The target is a DUF3168 domain-containing protein from Mobiluncus, possibly a single domain of it. The site spans helices, strands and nearby loops, and the binder is an antibody Fv with heavy (HC) and light (LC) chains, each numbered sequentially.

Target sequence: MFTLEPARETARNLNTIFTRTQTRAIATLDPTEVTPGVHANRVIALVTAPDYTFTGTSVFEAEWEIWLIAPGAQDIETAWETLETTLEVFRQTYQVTQVKSATYQPANGASFPALICSFETVHTTNQ

Starting design: VH: EVQLVQSGAEVKKPGSSVKVSCKASGGTFLLSSISWVRQAPGQGLEWMGGIIPVLETINYAQKFQGRVTITADESTSTAYMELSSLRSEDTAVYYCARDNHIDFAYLASWGQGTLVTVSS VL: NFMLTQPHSVSESPGKTVTISCTRSSGSITSRHIYWYQQRPGSAPTTVIYRYDQRASGVPDRFSGSIDSSSNSASLTISGLKTEDEADYYCQSYDVIRKSAVFGGGTKLTVL

This is the structural model for those sequences.
Amino acid sequence: MFTLEPARETARNLNTIFTRTQTRAIATLDPTEVTPGVHANRVIALVTAPDYTFTGTSVFEAEWEIWLIAPGAQDIETAWETLETTLEVFRQTYQVTQVKSATYQPANGASFPALICSFETVHTTNQ
Amino acid sequence: EVQLVQSGAEVKKPGSSVKVSCKASGGTFLLSSISWVRQAPGQGLEWMGGIIPVLETINYAQKFQGRVTITADESTSTAYMELSSLRSEDTAVYYCARDNHIDFAYLASWGQGTLVTVSS
Amino acid sequence: NFMLTQPHSVSESPGKTVTISCTRSSGSITSRHIYWYQQRPGSAPTTVIYRYDQRASGVPDRFSGSIDSSSNSASLTISGLKTEDEADYYCQSYDVIRKSAVFGGGTKLTVL
């Protein structure tokens, strides 16, 4: 019923944006890439499957909660500056409705400071 | 504040092309959406198409598909709209408009407009 | 695709209140934001209302926006009319399927 294409498109667009704005961030759908990414001193934009609401026969609204995850073991001021820089680029890309502070906890290892960014996009089933 | 300055008025013959420029200042051009909107004399606003430079996304209104070409030059923060195979009904003021999001949903800032007159 | 329908013209006296409607032909008015632009004669449009009901920077608080789901419409209300408010007013929304901005036909406001 629902496809993963909106999530894949979101990640591709974010990676293009991060590269072209020289933002030290990488978007991924794969949680196993978080720890290697933050150890390379990059913010990880973890794109999760959105919630869907159909607003028409072929039109749906995707509700996103995307995690911006930074290294937590280094200088706290640097971690927060990196998150703020990445959030500003992200917020200029999407109409963010909410940002929540969070801690990302992988299955094993240290936790990382994070921001959960909420926004909505509208899609068609026939792209 | 964001400012958009367009190229000057043009007089064209039917069958020719016109290319209008729109130079942006203020804000981040790369993360902008730039739209082109026209207004024939005494008529309403009509969206022609737009570009999102960071994504290289270009979209044209169906009415203009095949006749309009929209481009951007990031090094000069300038967008261009070229309309080909001009007819007398293409006589209009052509506006560029800009928003700081990667869609064409809102037109926050407008250029001063460029009058294009198509006459024999 | 959908259309946004506005009255062709409205007129009212200085100091009075006018309301300009914007009715969406298909799909809900609440499915995408409505924006309002003012265009004075010989000038480029400027935003007066952002996202249904938020005034753009520098816009007097006598301008307000609202929606009415039962009539599937948005409205621009101008109270305390001044002669400087004489302009064309356009509502605008976004067609997600065609990825295109959609304008209403425009309303000429005359202040008599």

Every structure and binding outcome here is computed, and none comes from an experiment.

At the start, HC Leu30, Pro53, Val54, Glu56 and Glu74 surround target Arg20, while CDR-H3 lies against target Thr93, Tyr94 and Gln95. The LC reaches target Val59, Gln95 and Val122. Each variant is made from, and compared with, the best design so far, called the working design.

Does the HC Val54Met variant show enhanced predicted affinity over the starting design? No, it is greatly diminished. In CDR-H2, the valine rests on target Ile17 and Arg20, and its backbone hydrogen-bonds to that arginine. With methionine, the antibody cannot be placed reliably, perhaps because the longer side chain does not fit so close to the helix.

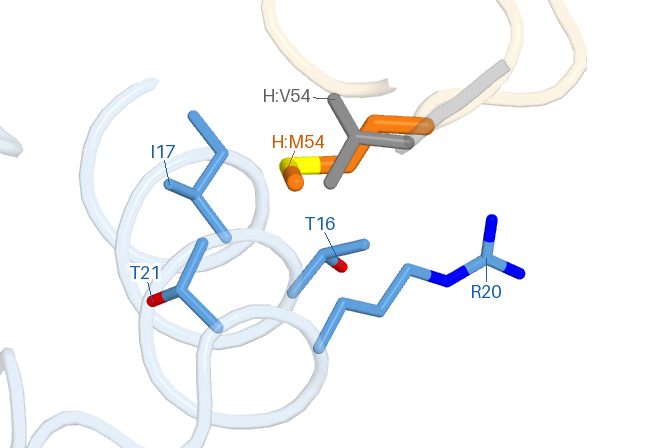
HC Val54Met, with the old side chain gray and the new one orange, beside target Thr16, Ile17, Arg20 and Thr21 in blue. Dashes in these pictures mark polar contacts in a single prediction; only those that persist from model to model count as bonds in the text.

HC Leu55His would impair recognition of the target: true? True, recognition is predicted to suffer badly. This CDR-H2 leucine covers Asn13, Thr16 and Ile17 on a target helix, whereas the histidine variant has no dependable binding position. A flat, polar ring is probably a poor substitute for aliphatic packing here.

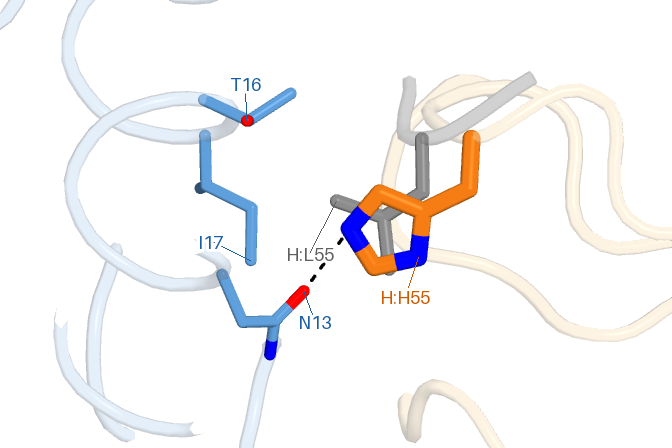
HC Leu55His beside target Asn13, Thr16 and Ile17.

Would HC Phe104Leu hurt how the binder sticks to the target? No, it is actually predicted to help. Neither residue at this CDR-H3 position keeps a consistent hold on the target, so the contacts do not explain the gain. HC Leu104 joins the working design.

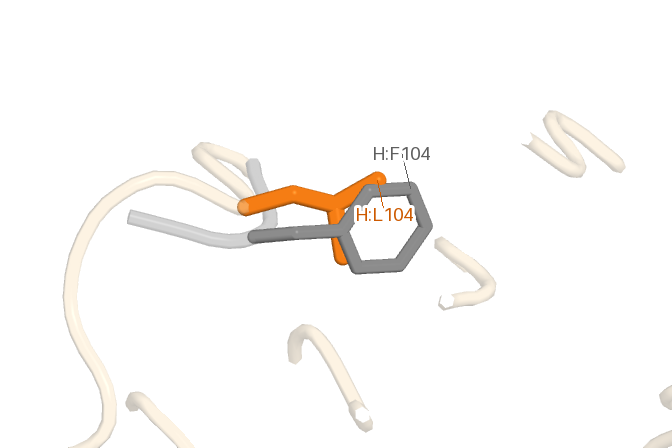
HC Phe104Leu, with no target residue near enough to draw.

Does HC His101Val enhance modelled affinity over the working design? No, it lowers it sharply. The CDR-H3 histidine spans target Thr93, Tyr94 and Gln95. Valine reaches only Tyr94, and neighboring HC Ile102 loses its own contact with that tyrosine. A short, branched side chain seems unable to cover this stretch.

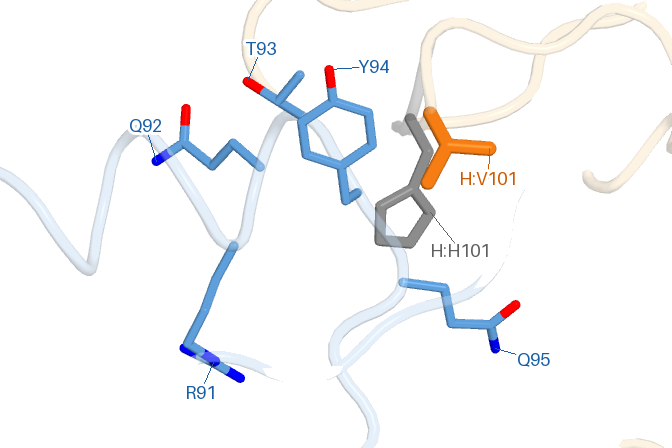
HC His101Val alongside target Arg91 through Gln95.

Is it true that HC Leu55Met would impair recognition? Yes, predicted recognition declines. In the working design, leucine touches target Asn13 and Thr16. Methionine keeps both and adds target Ile17, but HC Ile102 comes away from target Tyr94. Since histidine also fares poorly here, leucine's shape may matter along with its hydrophobicity.

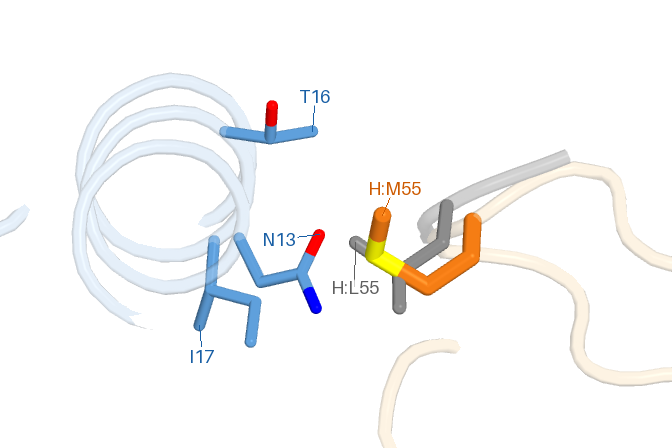
HC Leu55Met next to target Asn13, Thr16 and Ile17.

Would HC Leu30Glu weaken the binder's grip? Yes, it is predicted to hurt a great deal. The CDR-H1 leucine lies against target Arg20. Glutamate makes no lasting target contact, and the hydrogen bond from the HC Pro53 backbone to Arg20 disappears. Opposite charges do not guarantee a salt bridge, and this position seems to serve for packing.

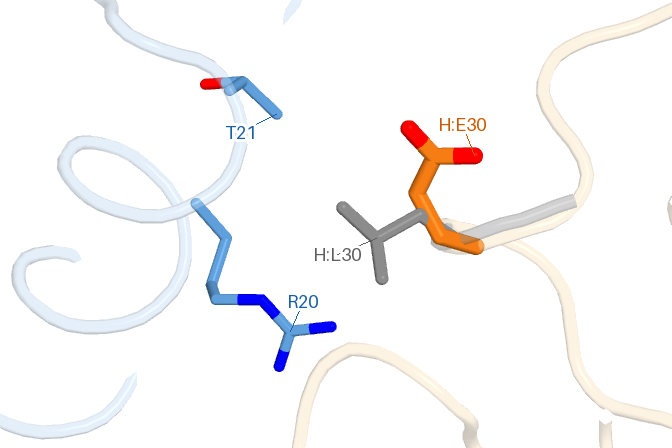
HC Leu30Glu near target Arg20 and Thr21.

Does the HC His101Gly variant have higher computed affinity than the working design? No, far lower. Glycine removes the ring that covers target Thr93, Tyr94 and Gln95, and no reliable arrangement of the complex emerges. As with valine, lost surface is a likely cause, and extra loop flexibility may add to it.

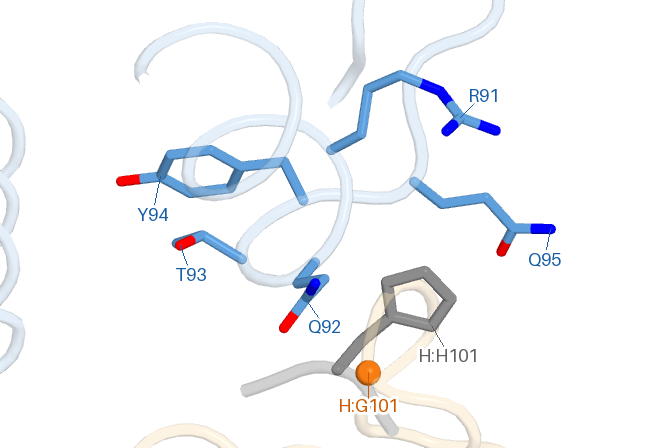
HC His101Gly, overlaid on the earlier design's pose, with target Arg91 through Gln95.

LC Ser31Arg would impair recognition: is that so? It is, with weaker binding predicted. The CDR-L1 serine has no persistent target contact in the working design. Arginine reaches Thr55 in a target loop, but HC Leu55 loses touch with target Thr16. The bulkier residue may shift how the whole antibody sits.

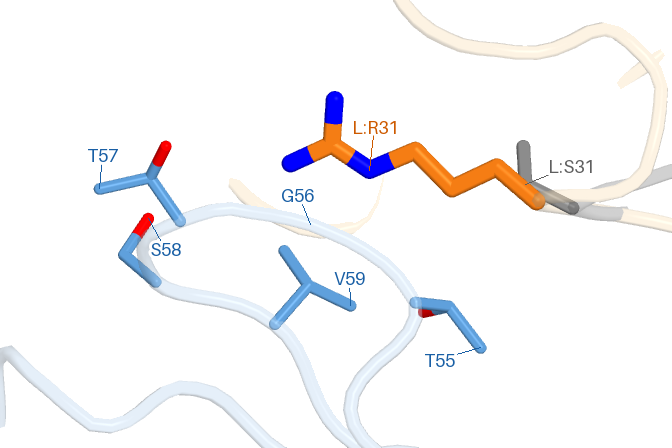
LC Ser31Arg beside target Thr55 through Val59.

Would HC Leu31Gln hurt binding? No, it is expected to help. This CDR-H1 leucine touches target Ile17, Thr21 and Gln92. Glutamine gives up Ile17, keeps the other two, and hydrogen-bonds to target Thr93 and the backbone of target Val89. LC Ser31 also gains a backbone-to-backbone hydrogen bond with target Thr55. The amide plausibly satisfies polar groups that leucine cannot, and HC Gln31 is carried forward.

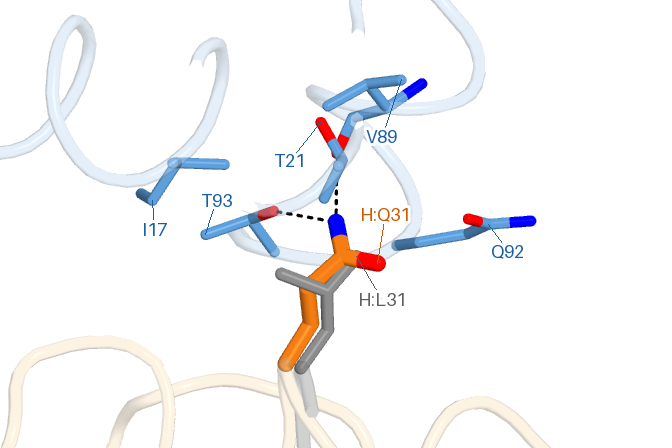
HC Leu31Gln among target Ile17, Thr21, Val89, Gln92 and Thr93.

Does the HC His101Tyr variant show enhanced predicted affinity? Yes, it does. Tyrosine covers target Thr93, Tyr94 and Gln95 as histidine does, though it drops the hydrogen bond that histidine now makes to the target Arg91 backbone. Elsewhere, LC Arg32 gains a salt bridge with target Glu61. Set beside valine and glycine, this suggests that a broad ring matters more than that hydrogen bond. The working design takes on HC Tyr101.

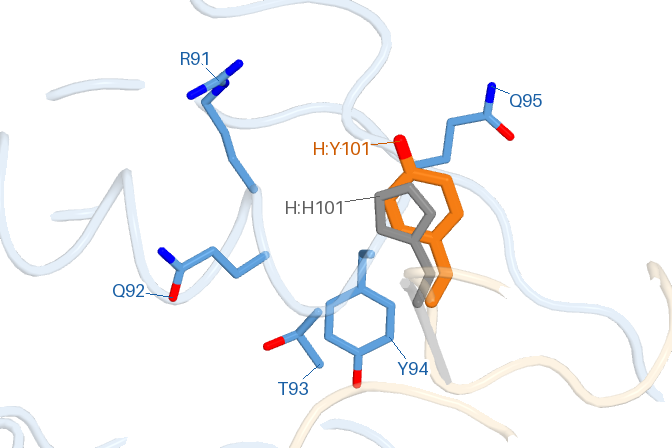
HC His101Tyr alongside target Arg91 through Gln95.

Is it true that the reverse mutation HC Gln31Leu would impair recognition? True, and the predicted loss is large. Leucine still touches target Thr21 and Gln92 but forfeits the hydrogen bonds to target Val89 and Thr93. The salt bridge from LC Arg32 to target Glu61 also goes, as does a hydrogen bond from LC Thr30 to the target Thr55 backbone. A new hydrogen bond from HC Thr28 to target Gln92 and packing of LC Ser31 against target Thr55 apparently cannot compensate, so glutamine stays.

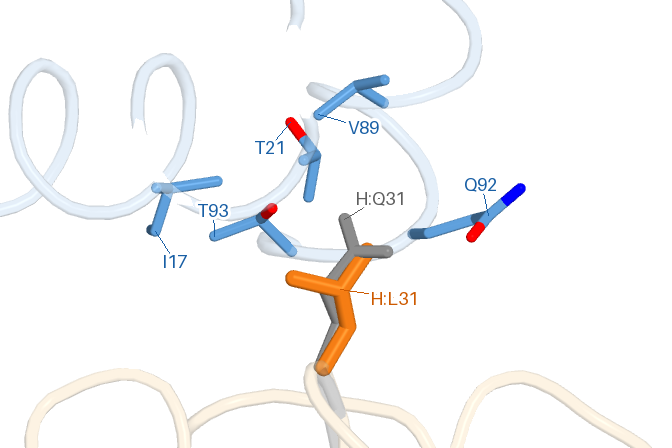
HC Gln31Leu among target Ile17, Thr21, Val89, Gln92 and Thr93.

Would HC Glu56His hurt how the binder sticks? Yes, it is predicted to hurt severely. The CDR-H2 glutamate forms a salt bridge with target Arg20, and with histidine the antibody's placement becomes uncertain. Histidine carries no negative charge, which is the likely problem.

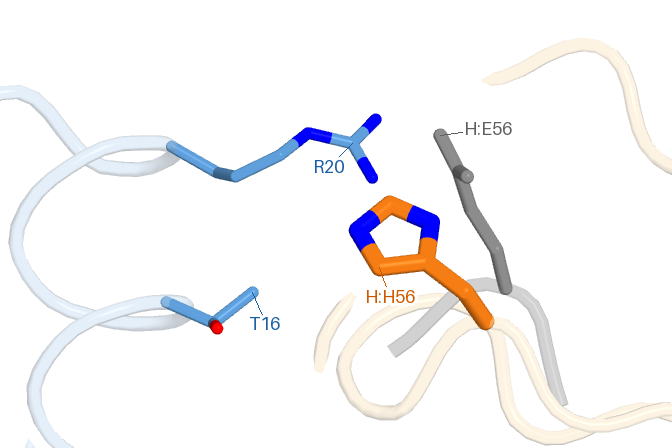
HC Glu56His, overlaid on the earlier design's pose, with target Thr16 and Arg20.

Does HC Leu30Trp raise modelled affinity? No, it is much diminished. Leucine nestles against target Arg20, but the tryptophan variant yields no trustworthy complex. The large indole may crowd the arginine, and together with the glutamate result this points to a need for a moderately sized nonpolar residue.

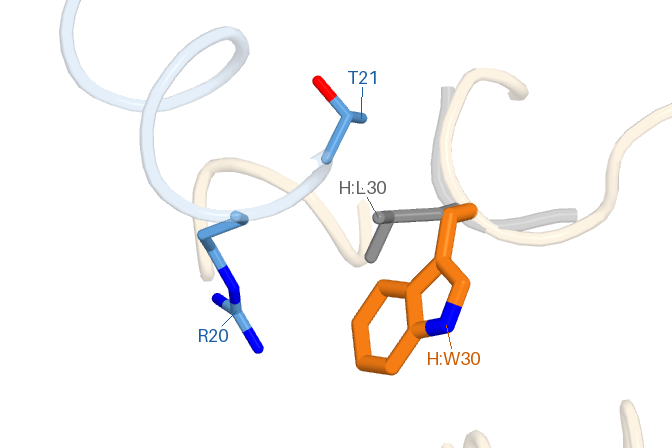
HC Leu30Trp near target Arg20 and Thr21.

LC Ile34Leu would impair recognition: true? Not true, as predicted recognition stays about level. Neither isomer makes sustained contact with the target from this CDR-L1 position, which fits a neutral result. The working design keeps isoleucine.

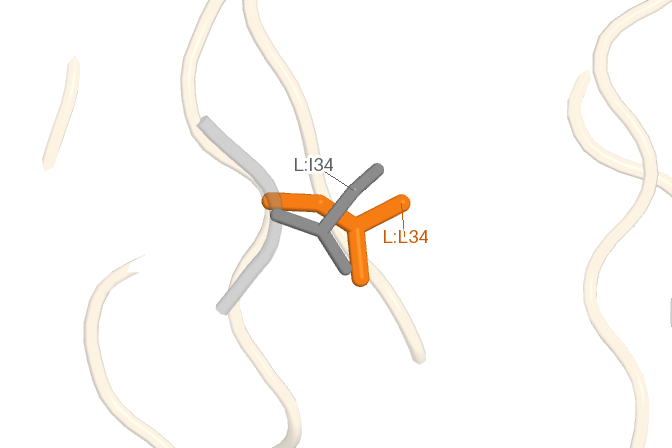
LC Ile34Leu, with no target residue near enough to draw.

The best design overall is HC Leu31Gln/His101Tyr/Phe104Leu. It is predicted to bind far better than the start, with a confidently modelled interface.

Final design: VH: EVQLVQSGAEVKKPGSSVKVSCKASGGTFLQSSISWVRQAPGQGLEWMGGIIPVLETINYAQKFQGRVTITADESTSTAYMELSSLRSEDTAVYYCARDNYIDLAYLASWGQGTLVTVSS VL: NFMLTQPHSVSESPGKTVTISCTRSSGSITSRHIYWYQQRPGSAPTTVIYRYDQRASGVPDRFSGSIDSSSNSASLTISGLKTEDEADYYCQSYDVIRKSAVFGGGTKLTVL

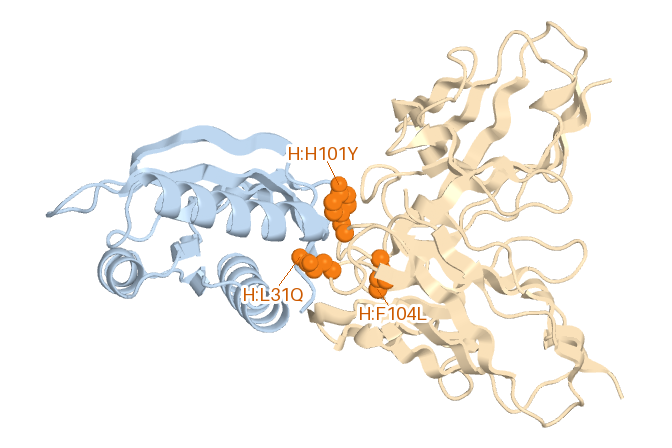
The whole final complex, with the target pale blue, the binder pale orange and the mutated side chains as orange spheres.

The predictions favor a binder that encloses target Arg20, with leucine at HC 30, compact valine at HC 54, backbone hydrogen bonds from HC 53 and 54, and salt bridges from HC Glu56 and the untested HC Glu74. Leucine at HC 55 suits the same helix. Around target Thr93, they favor a hydrogen-bonding amide at HC 31 and an aromatic ring at HC 101, with tyrosine the best tried. Leucine is preferred to phenylalanine at HC 104, while the LC holds target Thr55, Glu61, Gln95 and Val122.

They disfavor charge or great bulk at HC 30, methionine at HC 54 or 55, histidine at HC 55 or 56, leucine at HC 31, small residues at HC 101 and arginine at LC 31.